Q: The target is a MaoC-like domain-containing protein from Pseudomonadota: MSYAAGEALPPFVIESVSPDAMKQWAVFLADPNPIHLNVEVVKAKGLGDRVINQGPINVAYMMNMLMAAFPDGRIERMESRFLDNVYGGEKAVVSGTVTAVDGDRIDCAVQLDVDGRGTVNSATATIELTR

The starting binder is a nanobody, numbered sequentially along its chain: EVQLQASGGGFVQPGGSLRLSCAASGASFGVALIGWFRQAPGKEREFVSAIFWNGVNAHYYADSVKGRFTISRDNSKNTVYLQMNSLRAEDTATYYCAWGDISPFSIDFDYWGQGTQVTVSS

Computed backbone of the complex, before any changes:
Amino acid sequence: MSYAAGEALPPFVIESVSPDAMKQWAVFLADPNPIHLNVEVVKAKGLGDRVINQGPINVAYMMNMLMAAFPDGRIERMESRFLDNVYGGEKAVVSGTVTAVDGDRIDCAVQLDVDGRGTVNSATATIELTR
Amino acid sequence: EVQLQASGGGFVQPGGSLRLSCAASGASFGVALIGWFRQAPGKEREFVSAIFWNGVNAHYYADSVKGRFTISRDNSKNTVYLQMNSLRAEDTATYYCAWGDISPFSIDFDYWGQGTQVTVSS
């Protein structure tokens, strides 16, 4: 099944952003910013009362949506933009649209929205289908 | 199974430069993050830099190396590089690269390369 330019991609839903996943990512990065792990630090910095997702996690949500939509493809290029924080416990949805198709090359616009707060990340991506 | 080989370490004077390489081999790769880490004797391993394997233009750096280190990827060689400029004595460490498999909601980092020694000394 292929997508046409202008067509919406199947969304990817994060029902609740996981503070436990943030701990796993913090171990991999080995020098985690405490705003991802410690609510008291978030409060002290005036950033609210919930832990904040690491940037790479937000990018990974968008990548996982693209790989689900294009299981026989590769992400050849993706540029992302952070617009706002993503907090533990929030519901987030990745959505996207095909913006161009040229043979096996597919360009997409992608956004990560948080329920009640709008778009918190966006990206552009190029998918190369591999047959 | 992913295998990682880190290389490019050595002795260098303060202010000098080195380029580390992390060559990856193995079966198929999913969504992944490749990271550089370092550990000096008697210290905890610390994050240095990371890049997505899958062509994403997103790079991450520890504050201590921003502006001095640059991470990059060469897809034709399945290799990630760490260009280290303006090296300081506190950069002395064994440098490791690691492969972080990303599932929809988590990351697994069971694949580590052998370390390569970087020594910055006058």

A: All structures and effects here come from computational predictions of the interface, not from measurements.

Q: What do the binder substitutions G35L in CDR1 and W99S in CDR3 do?

A: Predicted affinity falls, so the starting design stays. Neither version settles reliably on the target, leaving no contacts to explain why.

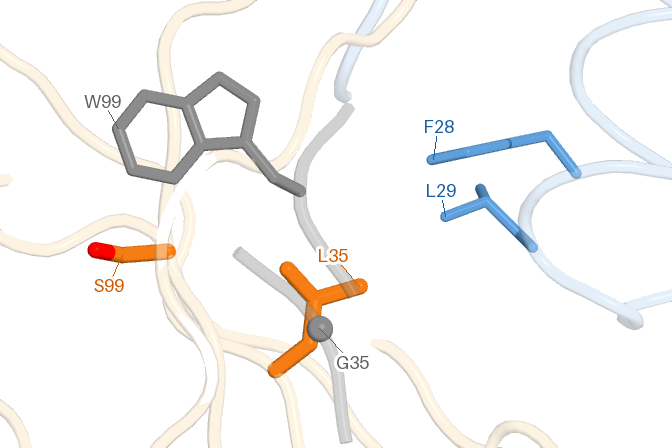
G35L and W99S with target Phe28 and Leu29; old side chains are gray, new ones orange and target residues blue. Only one of the repeated predictions is pictured each time, with dashes for its possible hydrogen bonds; a bond that most other predictions lack is treated as absent in the text.

Q: What about S103W and I107Q, both in CDR3?

A: This pair also lowers predicted affinity and is dropped. The binder's placement remains uncertain, so neither the bulkier tryptophan nor the more polar glutamine can be blamed.

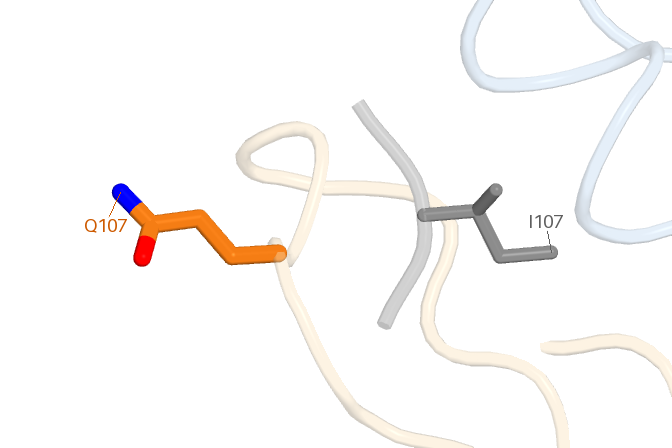
I107Q, with the old binder laid onto the new pose and no target residue close enough to draw.

Q: And G55Y in CDR2 with I107D in CDR3?

A: Again predicted affinity falls, and the start is retained. The step adds a ring and a negative charge, but there is no dependable model of what they meet.

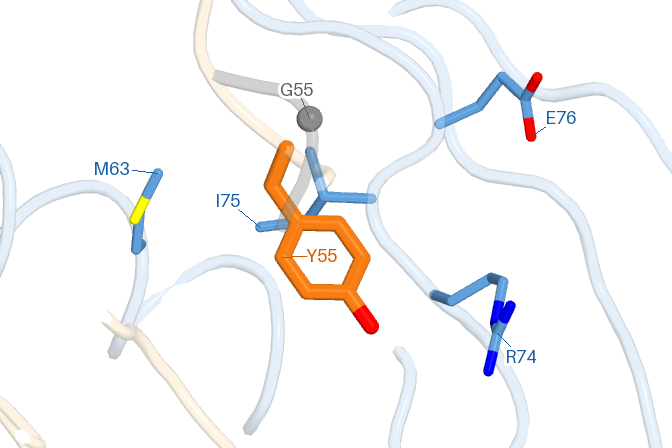
G55Y with target Met63, Arg74, Ile75 and Glu76.

Q: How does F109L in CDR3 fare?

A: Predicted affinity is about unchanged, and the substitution is not kept. Phe109 had no reliable placement, whereas Leu109 rests against target Phe28, a contact that brings no evident gain.

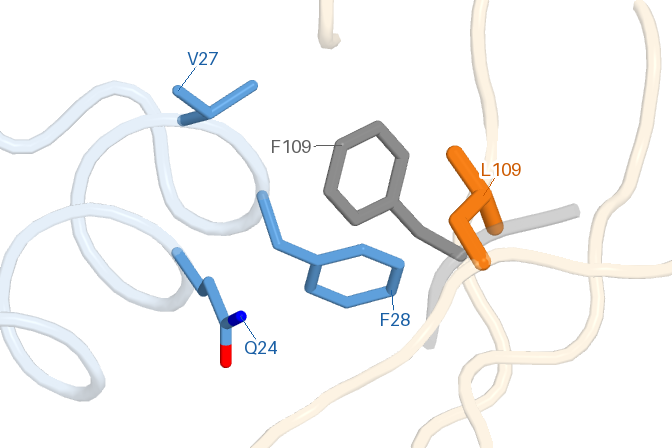
F109L with target Gln24, Val27 and Phe28.

Q: What happens with I102V and F105D in CDR3?

A: Predicted affinity rises, making this the best design so far. Previously unplaced, the loop now sets Val102 against target Trp25, while Asp105 skims target Ser18, Ala21 and Gln24. Valine may fit well against the indole ring, and aspartate may suit an exposed edge better than phenylalanine, but their effects cannot be separated.

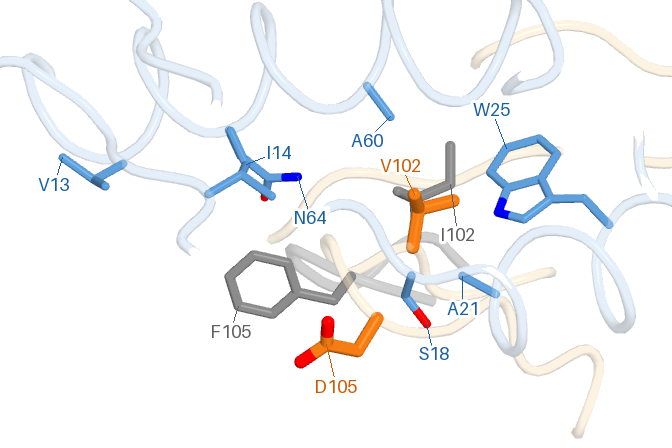
I102V and F105D with target residues including Ser18, Ala21 and Trp25.

Q: Building on that, what does F29N in CDR1 do?

A: It raises predicted affinity and is carried forward. Phe29 had no consistent partner, whereas Asn29 hydrogen-bonds to the backbone of target Pro71 and Gly73. Its amide probably helps by satisfying backbone groups that a phenyl ring cannot. Binder Pro104 also gains contact with target Ile14.

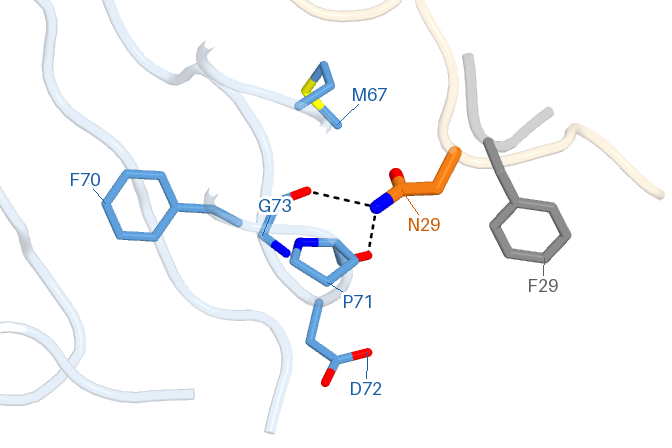
F29N with target residues including Pro71, Asp72 and Gly73.

Q: And S106V in CDR3?

A: Predicted affinity falls, so serine stays. Ser106 grazes target Ala21 and Gln24; valine grazes only Gln24. Binder Pro104 gains a backbone hydrogen bond to target Asn64, and binder Asp105 gains one to target Trp25, plus contact with Ala21. However, Pro104 loses target Ile14 and Tyr61, and binder Phe52 loses Trp25. The branched side chain may reshape the loop, sacrificing packing that the new bonds do not repay.

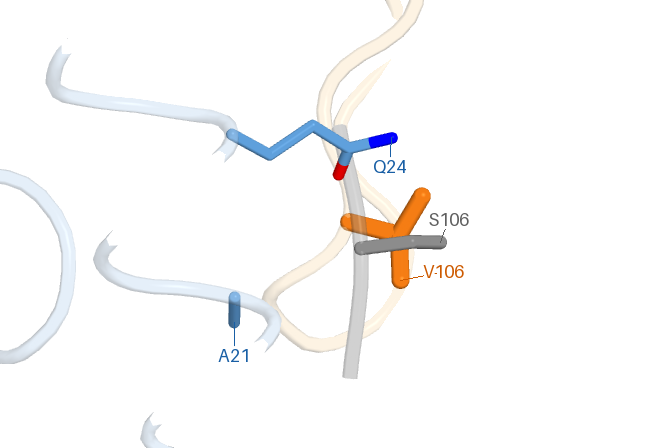
S106V with target Ala21 and Gln24.

Q: What comes of V31L in CDR1 with P104M in CDR3?

A: There is a large fall in predicted affinity, and both are discarded. Val31 lies against target Met63 and Asn64, while Leu31 meets Ala60 and Met63. Pro104 nestles among target Phe12, Ile14 and Tyr61; methionine keeps only Phe12 and adds a backbone hydrogen bond to Asn64.

Binder Asp105 gains the same contacts as in the previous step, but binder Phe52 loses target Trp25 and Ala60, and binder Ile107 stops packing against target Gln24. Proline's rigid ring may hold the loop in shape, though V31L could share the blame.

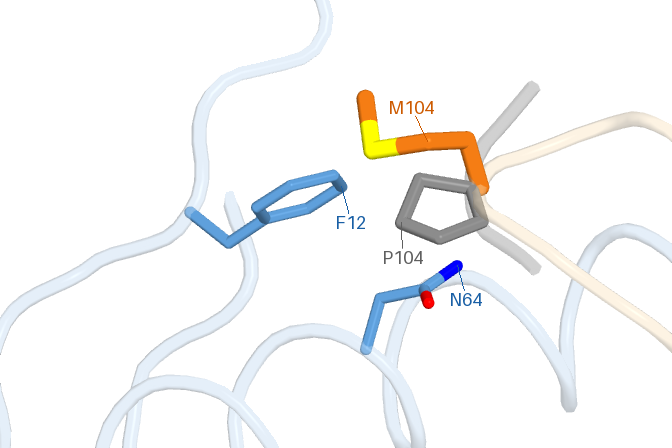
P104M with target Phe12 and Asn64, the old binder laid onto the new pose.

Q: How about V102T and S106P in CDR3?

A: Predicted affinity falls sharply, and neither is kept. Val102 lay against target Trp25 and Ser106 brushed target Ala21 and Gln24, but now the binder has no trustworthy placement. Threonine may be too polar for that spot, or proline may distort the loop.

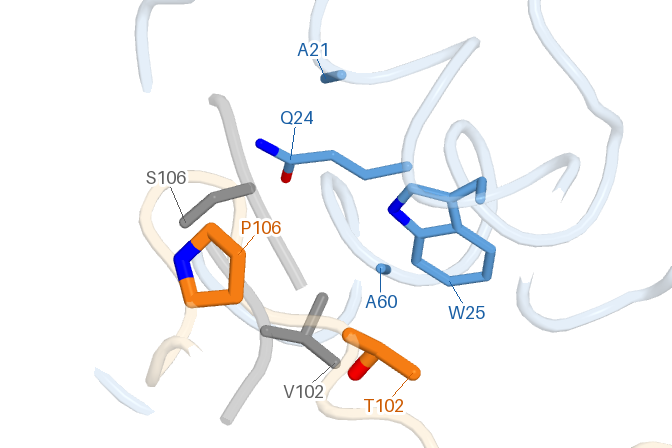
V102T and S106P with target Ala21, Gln24, Trp25 and Ala60.

Q: What about N54M in CDR2 with S103T in CDR3?

A: Together they raise predicted affinity and give the best design so far. Asn54 only brushed target Met63, Met67 and Ile75, while Met54 presses against Met67, Arg74 and Ile75. Binder residue 103 just reaches target Asn64 either way, and binder Phe52 loses target Trp25. Methionine's long nonpolar chain plausibly suits this patch, although the step does not isolate it.

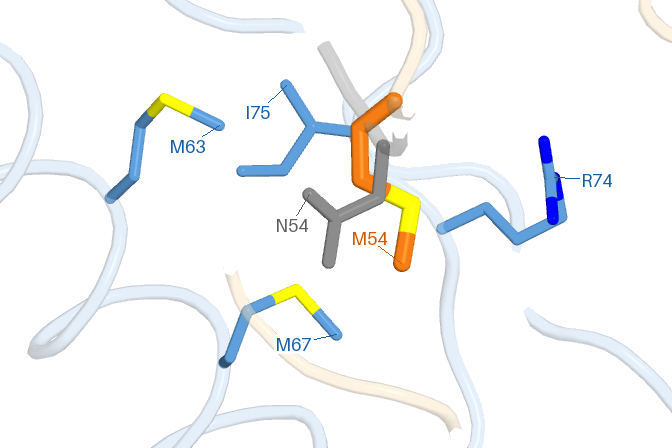
N54M with target Met63, Met67, Arg74 and Ile75.

Q: And A50T in CDR2 with V102M in CDR3?

A: Predicted affinity falls steeply, so both are set aside. Ala50 lightly touched target Leu29 and Val102 leaned on target Trp25; afterward, the binder cannot be placed with confidence. Either larger side chain might crowd the interface.

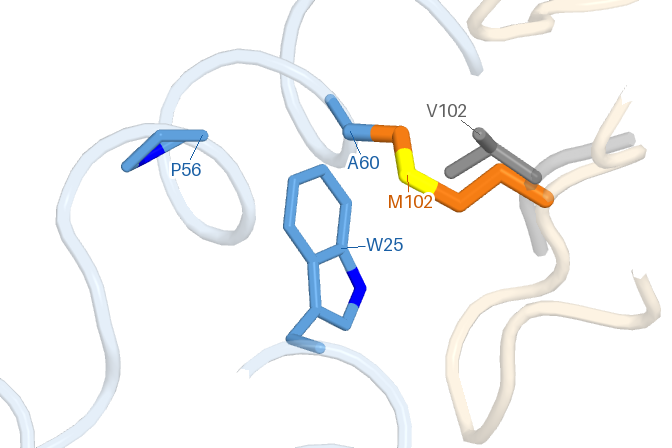
V102M with target Trp25, Pro56 and Ala60.

Q: What if M54N and V102I restore two starting residues?

A: The fall in predicted affinity is large, so Met54 and Val102 remain. Methionine's packing against target Met67, Arg74 and Ile75 gives way to glancing contacts with Met63, Arg74 and Ile75. Ile102 still meets target Trp25, and binder Phe52 regains it. Lost packing at position 54 may matter, as may isoleucine's extra bulk.

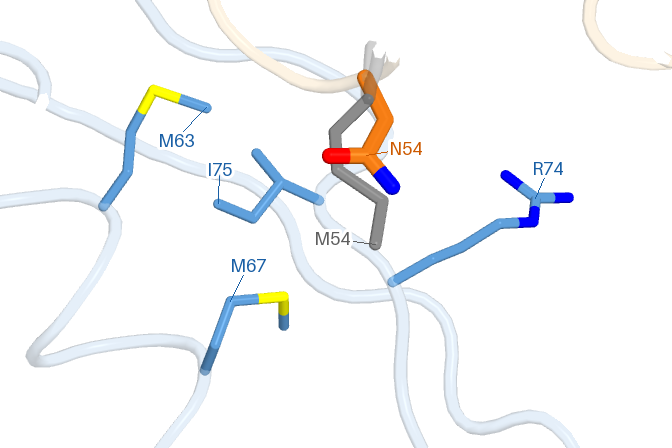
M54N with target Met63, Met67, Arg74 and Ile75.

Q: What do N57Y in CDR2 and I107L in CDR3 bring?

A: Predicted affinity rises, and both join the best design so far. Binder residue 57 hardly reaches target Met78 before or after. Leu107 keeps the backbone hydrogen bond to target Gln24, while its packing shifts from Gln24 and Trp25 to Trp25 and Phe28. Binder Phe52 also recovers Trp25. The two aromatic rings seem good partners for leucine, though tyrosine may contribute too.

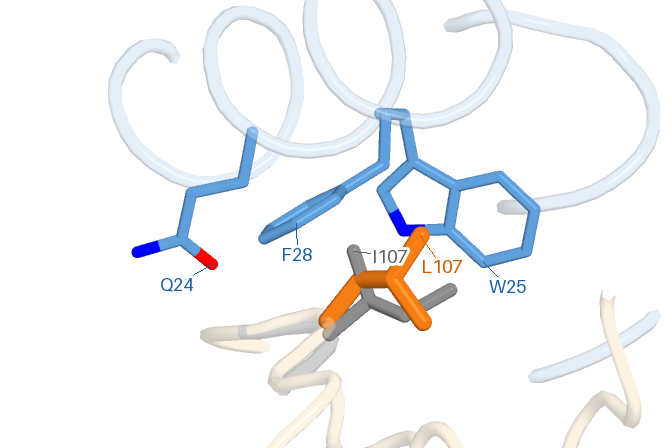
I107L with target Gln24, Trp25 and Phe28.

Q: How do S28T and L33M in CDR1 fare?

A: They lower predicted affinity greatly and are dropped. Binder residue 28 has no lasting target contact in either form, and Met33 meets target Trp25 as Leu33 did. Binder Pro104 loses target Ile14, but the contacts hardly explain so large a fall.

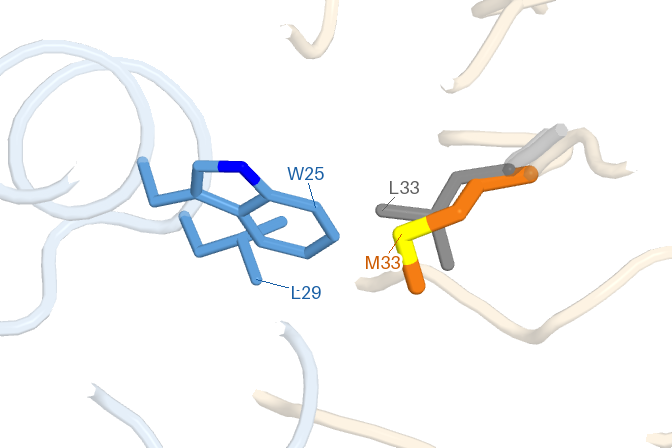
L33M with target Trp25 and Leu29.

Q: And L107I alone, back in CDR3?

A: Predicted affinity falls, so leucine stays. Both isomers make the backbone hydrogen bond to target Gln24 and lie against Trp25 and Phe28, but with isoleucine, binder Phe52 loses target Pro56. This step isolates a preference for leucine, perhaps because its branching lets the rest of the binder seat better.

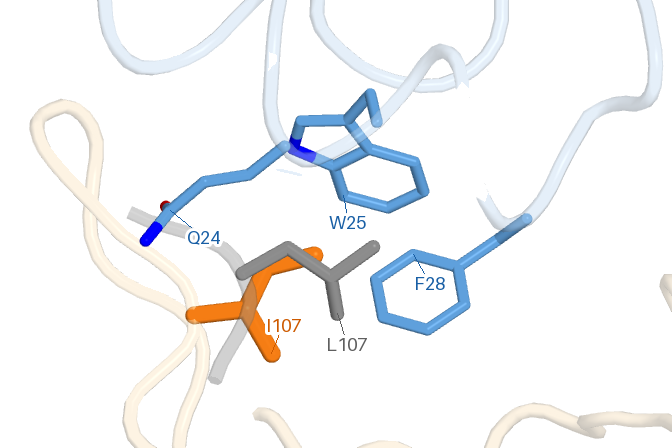
L107I with target Gln24, Trp25 and Phe28.

Q: Which design is best overall?

A: The one carrying F29N, N54M, N57Y, I102V, S103T, F105D and I107L, with a confidently modelled interface and predicted affinity far above the start: EVQLQASGGGFVQPGGSLRLSCAASGASNGVALIGWFRQAPGKEREFVSAIFWMGVYAHYYADSVKGRFTISRDNSKNTVYLQMNSLRAEDTATYYCAWGDVTPDSLDFDYWGQGTQVTVSS

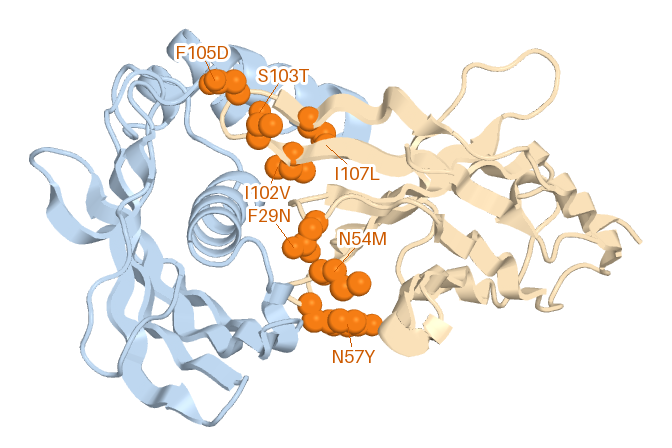
The whole final complex, target pale blue and binder pale orange, with side chains that differ from the start as orange spheres.

Q: What does this target want from a binder?

A: The predictions favor closely fitted nonpolar side chains around target Trp25 and Phe28. Binder Leu33, Phe52, Val102 and Leu107 cover the tryptophan, while Leu107, Phe109 and framework Phe37 and Phe47 cover the phenylalanine. Binder Pro104 fits against target Phe12, Ile14 and Tyr61. Binder Val31 and Val56 meet target Met63, binder Met54 lies along target Arg74, and framework Tyr60 meets target Leu29 and Pro56.

The modelled hydrogen bonds rely on backbone groups: binder Asn29 pairs with target Pro71 and Gly73, and binder Gly55, Val102 and Leu107 with target Ile75, Asn64 and Gln24, respectively.

Single substitutions support a small amide at binder position 29, serine over valine at 106 and leucine over isoleucine at 107. Paired steps suggest, less firmly, keeping valine at 102, proline at 104 and methionine at 54. The predictions disfavor larger or more polar residues at 102, and changes that cost Pro104 its packing, even when they add hydrogen bonds.